Editing a nanobody against a flavin reductase like domain-containing protein

The surface this nanobody covers on its target, a flavin reductase like domain-containing protein, is mostly loop, with some strand and a little helix. It mixes valines, prolines and a phenylalanine with polar and charged side chains. Nobody has measured binding here: the structures and outcomes all come from computational prediction.

Target sequence: MKEISWDEALEWGSPYPYVLAVTVDKDGRPNAIGLAWWTFCSWEPKMLAISVGRERYSHECLEACGEFVLCFPSEEQKEGAWLCGTKSGRKIDKFKEGGFKAVPSKKVTPPIIEGSTVAFECKVVNKVETGDHTLFIGEIVAIHGTPERLKHLYSIHYRKLVSIDCRGNYKYNL

Starting nanobody: DVQLVESGGGLVQPGGSLRLSCAASESTFSKYIMAWYRQGPGEQRELVAVIYNGGITAYADSVKGRFTISRDNAKNMVYLLMSNLRPEDTAVYYCNRVHGEPWGQGTQVTVSS

Modelled complex:
Amino acid sequence: MKEISWDEALEWGSPYPYVLAVTVDKDGRPNAIGLAWWTFCSWEPKMLAISVGRERYSHECLEACGEFVLCFPSEEQKEGAWLCGTKSGRKIDKFKEGGFKAVPSKKVTPPIIEGSTVAFECKVVNKVETGDHTLFIGEIVAIHGTPERLKHLYSIHYRKLVSIDCRGNYKYNL
Amino acid sequence: DVQLVESGGGLVQPGGSLRLSCAASESTFSKYIMAWYRQGPGEQRELVAVIYNGGITAYADSVKGRFTISRDNAKNMVYLLMSNLRPEDTAVYYCNRVHGEPWGQGTQVTVSS
């Protein structure tokens, strides 16, 4: 074992499931942020958490809206998904520029991105400040999937996106 | 109280078109994300179309490609252009804020061969 940098650890510990958190801003416009810093955090009730930098436009949207849709982008969506992680929604309409089509949500206001492998509709139930981020804890109130699009995108330390097919054959099928 | 008045329903033949209108009384209408819902006989009310600010629209799969939602914020109006109508589109149509209350009386659309 040897001492390594923060960046090396995040790269060597990859891949991370890449997701798009879809919100609406204060003017009622859809917005999306690409991130890899999220986790499931409760089985009953079903909850997950997303970590969002306090400077990001989506942070303001989450504070105001209190709802989001966590979308798992399929490989066909790689260009738009990448744009959502690298551009600010203050300067561009990331939903439009990402080429996304909207599907109506069942229980929350923000839309679902059509063609996501999985989508979770979430209501924010708690938040915790974590250094320069806020951890938004959302209760999952509806669950969607796209059975014909199971090649989900994963992040290598925000430098690349790779796709993994959950029904693919891999060397270690334990 | 927000008053929602739906109009433009009627009897049409399959393949026909109708344009529904929704008038809202509230002066802050332009801040709302607006939707059309429908309720068929013996069915639950279902979301049909949503219009967000900035022009993003979303449609239920059953109407995608046939229905178009639009709005005129200056007139506090929301519209639903329905084309290529089918008998299964027969329902009372309601407009509302997304997941909002209360409901208007709706407007009946009947598609009959």

Each step edits the current lead, meaning the best design so far, and is judged against it. Edits are always in the binder, and target residues are marked as such.

1. The first step is I56→L + V98→I + G100→K. In CDR2, I56 rests on target P30 and F95, while in CDR3, V98 grazes target T109 and G100 has no stable contact. The predicted effect on binding is positive, and this becomes the current lead. L56 adds target A102, I98 sits properly against target T109, and K100 finds no steady partner. Nearby, binder V50 meets target P104, and binder N53 shifts its packing from target D27 to R29. Better nonpolar fit is a plausible reason, though no single edit can take the credit.

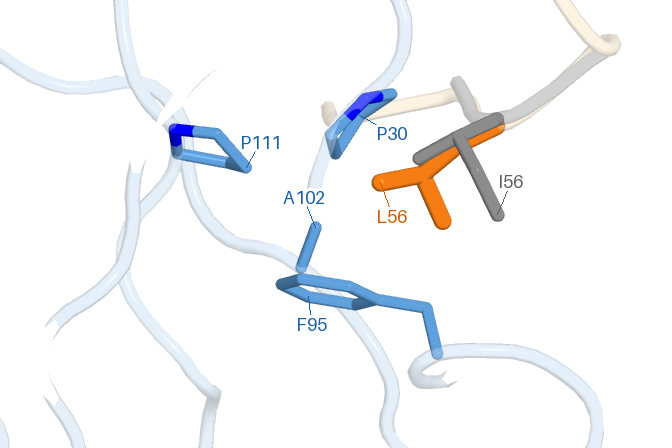
I56→L, with the old side chain gray, the new one orange, and target P30, F95, A102 and P111 blue. These views use one predicted model apiece and draw its polar contacts as dashes; the description keeps to bonds found in a majority of the models.

2. Next is S30→T, at a CDR1 position with no consistent target contact. In this binder, the edit is predicted to leave binding about the same, so it is not kept. T30 does not engage the target either, which probably leaves its extra methyl group with little to do.

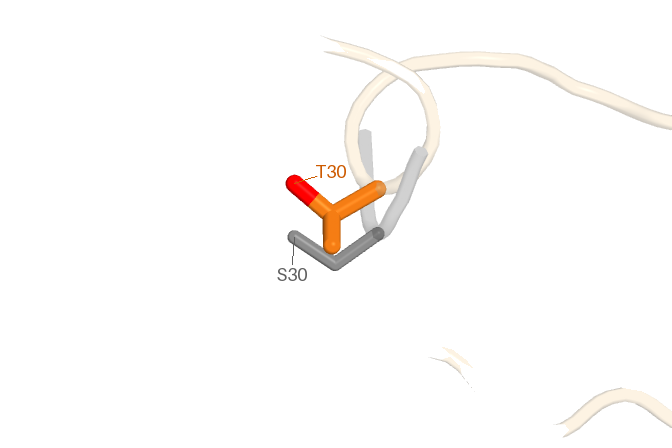
S30→T, with no target residue near enough to draw.

3. L56→G + A58→G changes two CDR2 residues: L56 lies against target P30, F95 and A102, and A58 against target A102, V103 and P104. Under these edits, the modelled affinity moves sharply downward, and the current lead stands. The variant cannot be placed on the target reliably. Glycine removes packing surface and loosens the backbone, and either could be responsible, at either position.

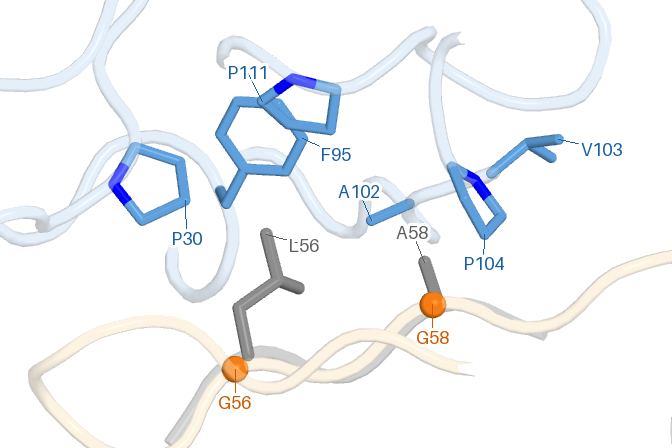
L56→G + A58→G beside target P30, F95, A102, V103, P104 and P111.

4. T28→S alters a CDR1 residue that makes no lasting contact with the target. Swapped into the current lead, the change does not appreciably alter predicted binding and is dropped. S28 also stays out of the interface, so trading one small hydroxyl side chain for another presumably matters little.

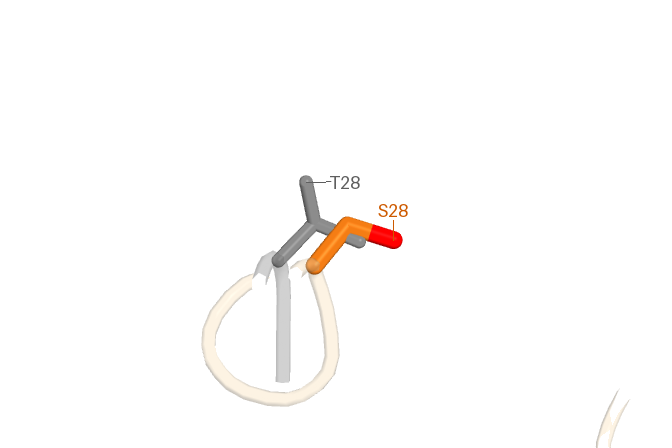
T28→S, with no target residue within drawing range.

5. H99→V replaces a CDR3 histidine that lies along target K107 and V108 and hydrogen bonds to the latter's backbone. If you make this edit, computed binding goes down, so H99 stays. V99 has no steady contact with the target. Valine is shorter and its side chain cannot hydrogen bond, which likely makes it a poor partner for this stretch of loop.

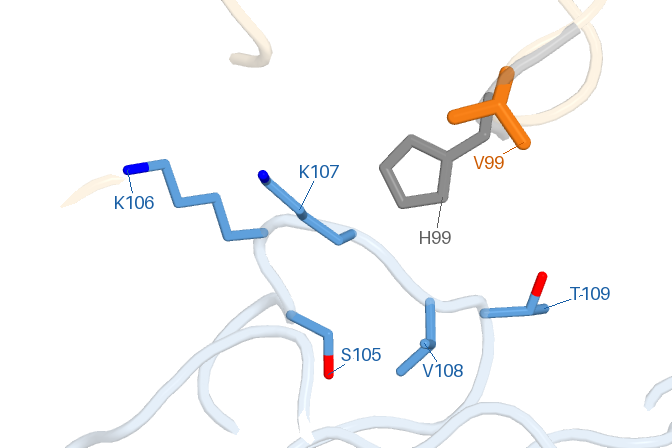
H99→V beside the target loop from S105 to T109.

6. In I33→V + I98→L, the old CDR1 residue I33 touches target V24 and G28, and I98 touches target T109. This variant may well bind more tightly than the current lead, going by the prediction, and takes its place. V33 keeps target G28 and trades V24 for T109, L98 stays on target T109, and binder Y52 now packs there too. The pair may let the binder settle more closely around that threonine, but their contributions cannot be separated.

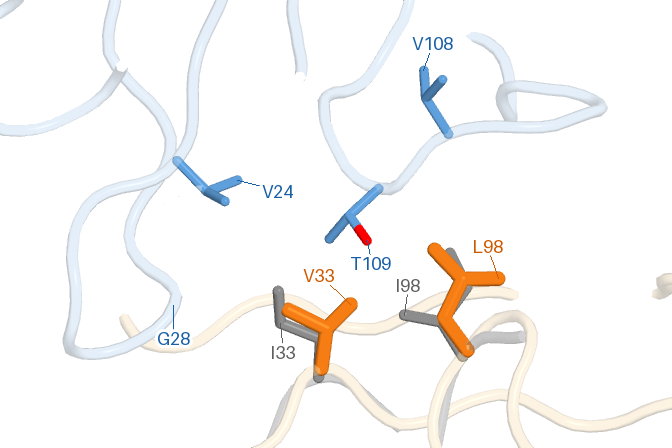
I33→V + I98→L with target V24, G28, V108 and T109.

7. Y52→L replaces a CDR2 tyrosine that nestles among target V24, P30, T109 and P111 and hydrogen bonds to the backbone of target T109. The predicted effect on binding is strongly negative, and Y52 is retained. No dependable bound arrangement emerges. Leucine is hydrophobic, but it lacks the flat ring, reach and hydroxyl that probably suit tyrosine to this site.

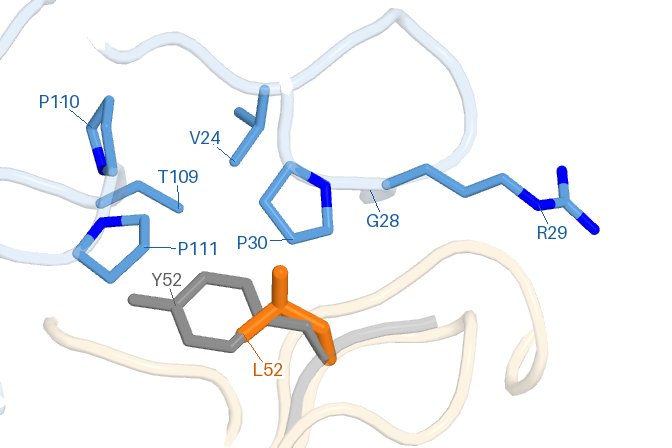
Y52→L laid onto the earlier design's pose, with target residues including V24, P30, T109 and P111.

8. V50→A + Y52→F + Y59→W falls entirely in CDR2. V50 and Y59 only brush target P104, while Y52 has the packing and hydrogen bond just described. In this binder, the combination greatly reduces predicted binding and is discarded. F52 keeps the ring contacts but loses the hydrogen bond, A50 still brushes target P104, and W59 gains a backbone-to-backbone hydrogen bond with target A102. Binder D61 also comes close to target E114, another negative charge. The missing hydroxyl is a reasonable suspect, although that repulsion and the other edits may contribute.

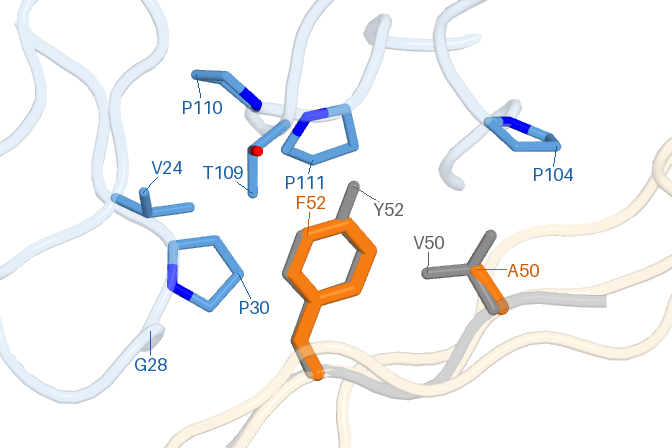
V50→A + Y52→F, with target residues including V24, P30, P104, T109 and P111.

9. Y52→H + T57→I + L98→Y changes two residues that press on target T109, along with T57 in CDR2, which skims target A102. Under these edits, the computed affinity falls a long way, and none is carried forward. The placement is too uncertain to read new contacts. Histidine may be too short to replace tyrosine, and Y98 may crowd the site, but neither idea is tested alone.

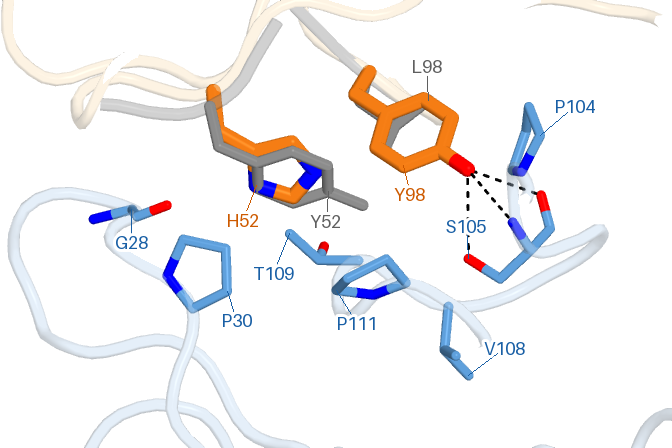
Y52→H + L98→Y, with target residues including P30, V108, T109 and P111.

10. Now take Y52→Q + L56→Y + Y59→G. Y52 and L56 share target P30 among their contacts, and Y59 lightly touches target P104. Swapped into the current lead, the set severely impairs modelled binding and is not kept. There is no trustworthy pose to inspect. Losing the ring at 52, adding bulk at 56 and freeing the backbone at 59 could each disturb CDR2.

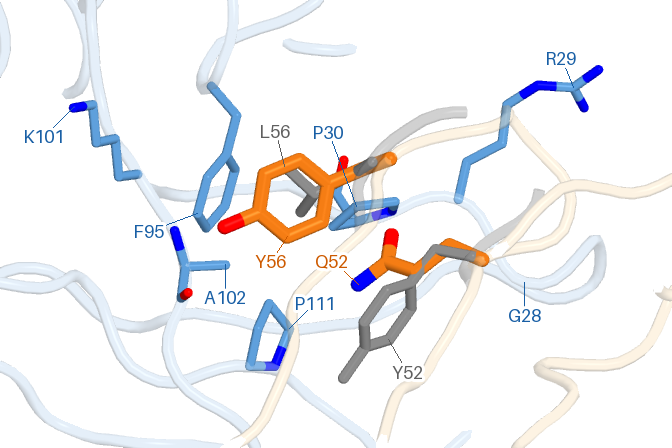
Y52→Q + L56→Y laid onto the earlier design's pose, with target residues including P30, F95, A102 and P111.

11. In A58→S + L98→M, the alanine starts against target A102, V103 and P104, and the leucine against target T109. If you make both edits, predicted binding goes down, so the current lead holds. S58 and M98 touch the same residues as before, so the contacts do not explain the loss. A hydroxyl in nonpolar surroundings, or the greater flexibility of methionine, might carry a cost.

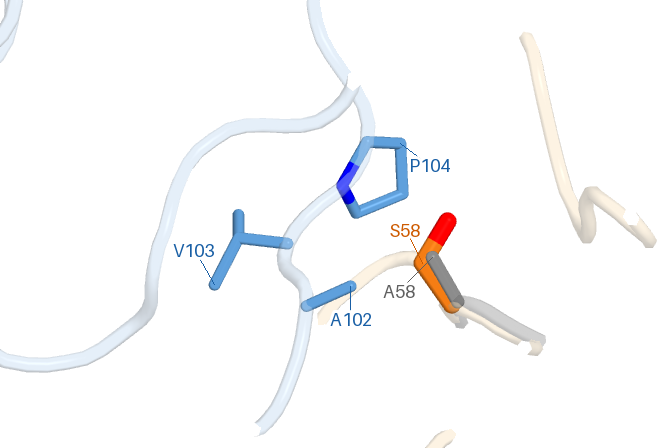
A58→S against target A102, V103 and P104.

12. N53→A shortens a CDR2 residue that hydrogen bonds to the backbone of target D27, pairs its own backbone with that of target G28, and leans on target G28 and R29. Taken alone, the variant is expected to bind about as tightly as the current lead, which keeps N53. A53 loses the bond to target D27 but preserves the rest. That suggests the side-chain hydrogen bond adds little, perhaps because water can serve as well.

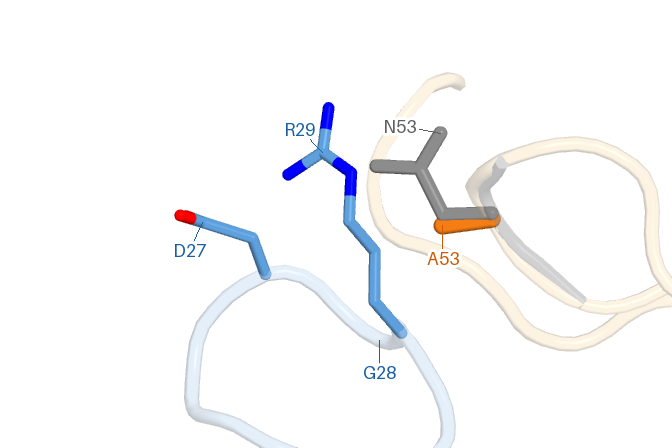
N53→A with target D27, G28 and R29.

13. N53→F puts an aromatic ring where asparagine meets target D27, G28 and R29. The modelled effect on binding is negative, and the edit is dropped. F53 touches target D27 and R29, but both hydrogen bonds and the packing on target G28 are gone. Since alanine is tolerated, the likely problem is bulk pushing the two backbones apart.

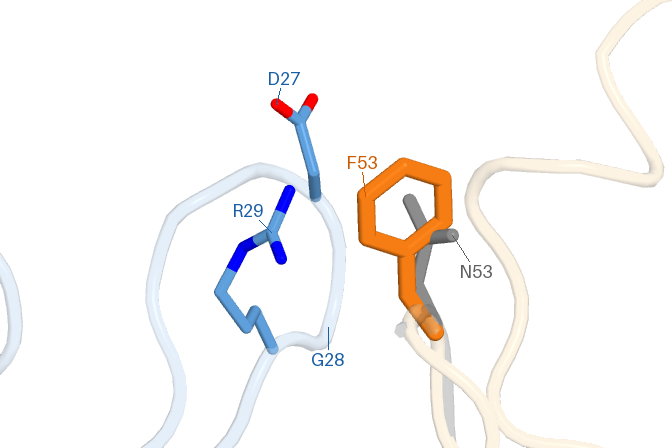
N53→F with target D27, G28 and R29.

14. V33→L + L56→I enlarges the residue on target G28 and T109, and restores the starting residue where leucine covers target P30, F95 and A102. In this binder, the pair reduces predicted binding by a large margin and is set aside. L33 keeps only target G28, and I56 exchanges target A102 for K96. Binder Y52 stops packing on target T109, and binder H99 loses its hydrogen bond to the target S105 backbone and its contact with target K106. Modest shape changes seem to shift the wider interface, though either edit could be the cause.

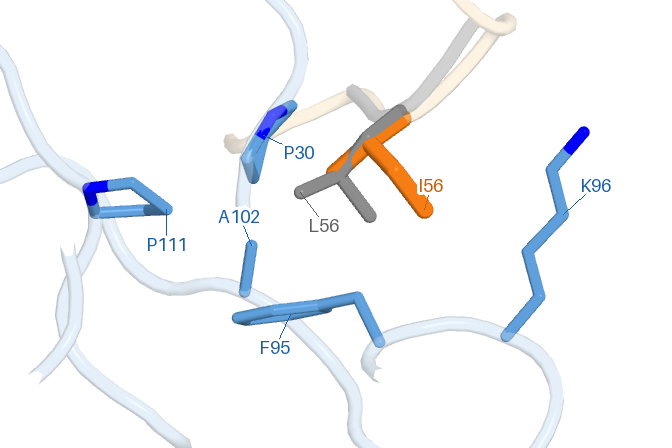
L56→I with target P30, F95, K96, A102 and P111.

15. N53→Y + H99→Q changes two residues that bond to target backbone, N53 at target D27 and G28, and H99 at target S105 and V108. Under these edits, the expected affinity drops steeply, and the current lead is unchanged. The prediction settles on no reliable pose. Steps 5 and 13 suggest that a large ring at 53 and the loss of histidine at 99 could both hurt.

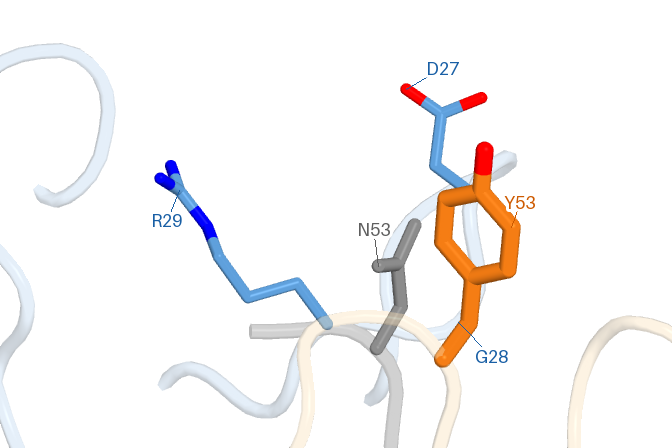
N53→Y with target D27, G28 and R29.

16. S30→T comes up again, now in a design carrying V33 and L98, where S30 just reaches target D27. Swapped into the current lead, the change boosts predicted binding and is carried forward. T30 itself has no steady contact, but binder Y32 now rests on target D27 and G28. The benefit may be an indirect adjustment of CDR1. Since the same edit is neutral in step 2, it may depend on the surrounding sequence or partly reflect variation between predictions.

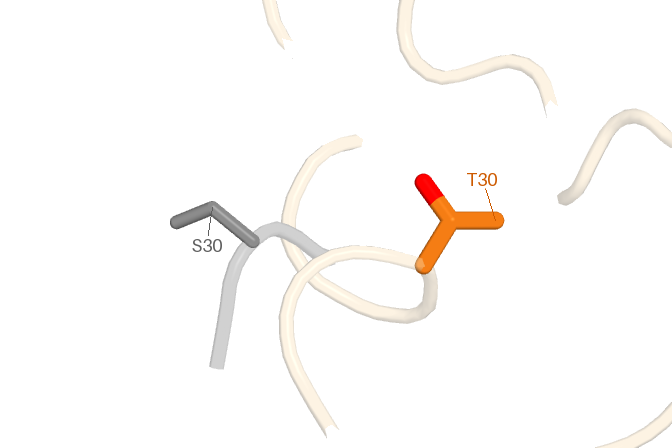
S30→T, with the old binder laid onto the new pose and no target residue near enough to draw.

17. Y52→M puts a flexible chain in place of the ring that contacts target V24, P30, T109 and P111. If you make this edit, computed binding goes far down, so tyrosine stays. No convincing complex is predicted. Like leucine, methionine probably cannot supply ring packing and a hydrogen bond to the target backbone together.

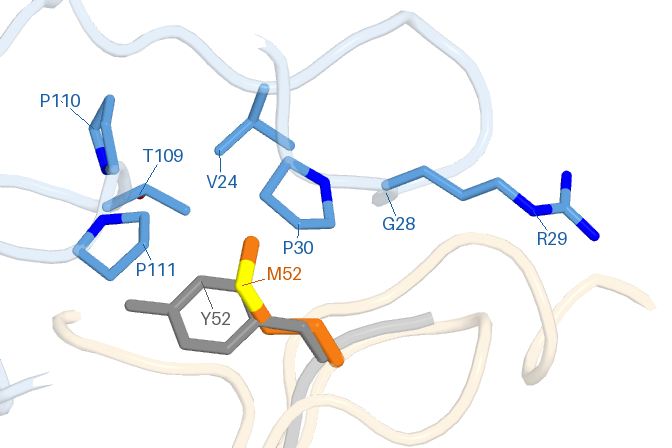
Y52→M, with target residues including V24, P30, T109 and P111.

The best design overall comes from step 16. It carries S30→T + I33→V + I56→L + V98→L + G100→K, has a confidently modelled interface, and is predicted to bind far better than the start.

Final nanobody: DVQLVESGGGLVQPGGSLRLSCAASESTFTKYVMAWYRQGPGEQRELVAVIYNGGLTAYADSVKGRFTISRDNAKNMVYLLMSNLRPEDTAVYYCNRLHKEPWGQGTQVTVSS

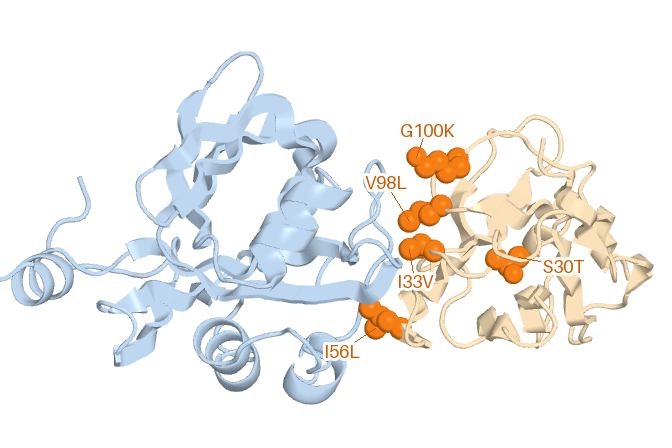
The whole final complex, with the target pale blue, the binder pale orange, and side chains that differ from the start as orange spheres.

For this target, the predictions favor close nonpolar packing combined with hydrogen bonds to exposed backbone. The clearest preference is tyrosine at binder position 52, with its ring among target V24, P30, T109 and P111 and its hydroxyl bonded to backbone. Every variant that replaces it fares far worse. Histidine is favored at 99, where it bonds to the backbone of target S105, K106 and V108. Position 53 suits a small residue, asparagine or alanine, that allows backbone pairing with target G28.

Around these, the favored binder has aliphatic side chains: V33 and L98 on target T109, L56 on target P30 and F95, and A58 along target A102 to P104. The evidence for those comes from combined edits. Binder T30 may help Y32 reach the target, while the framework contacts of L47 with target P104 and K64 with target E114, a salt bridge, remain untested. The predictions argue against replacing Y52 or H99, putting large rings at 53, or stripping 56 and 58 to glycine together. Even swaps among valine, leucine and isoleucine deserve checking at 33 and 56, where exact shape appears to matter.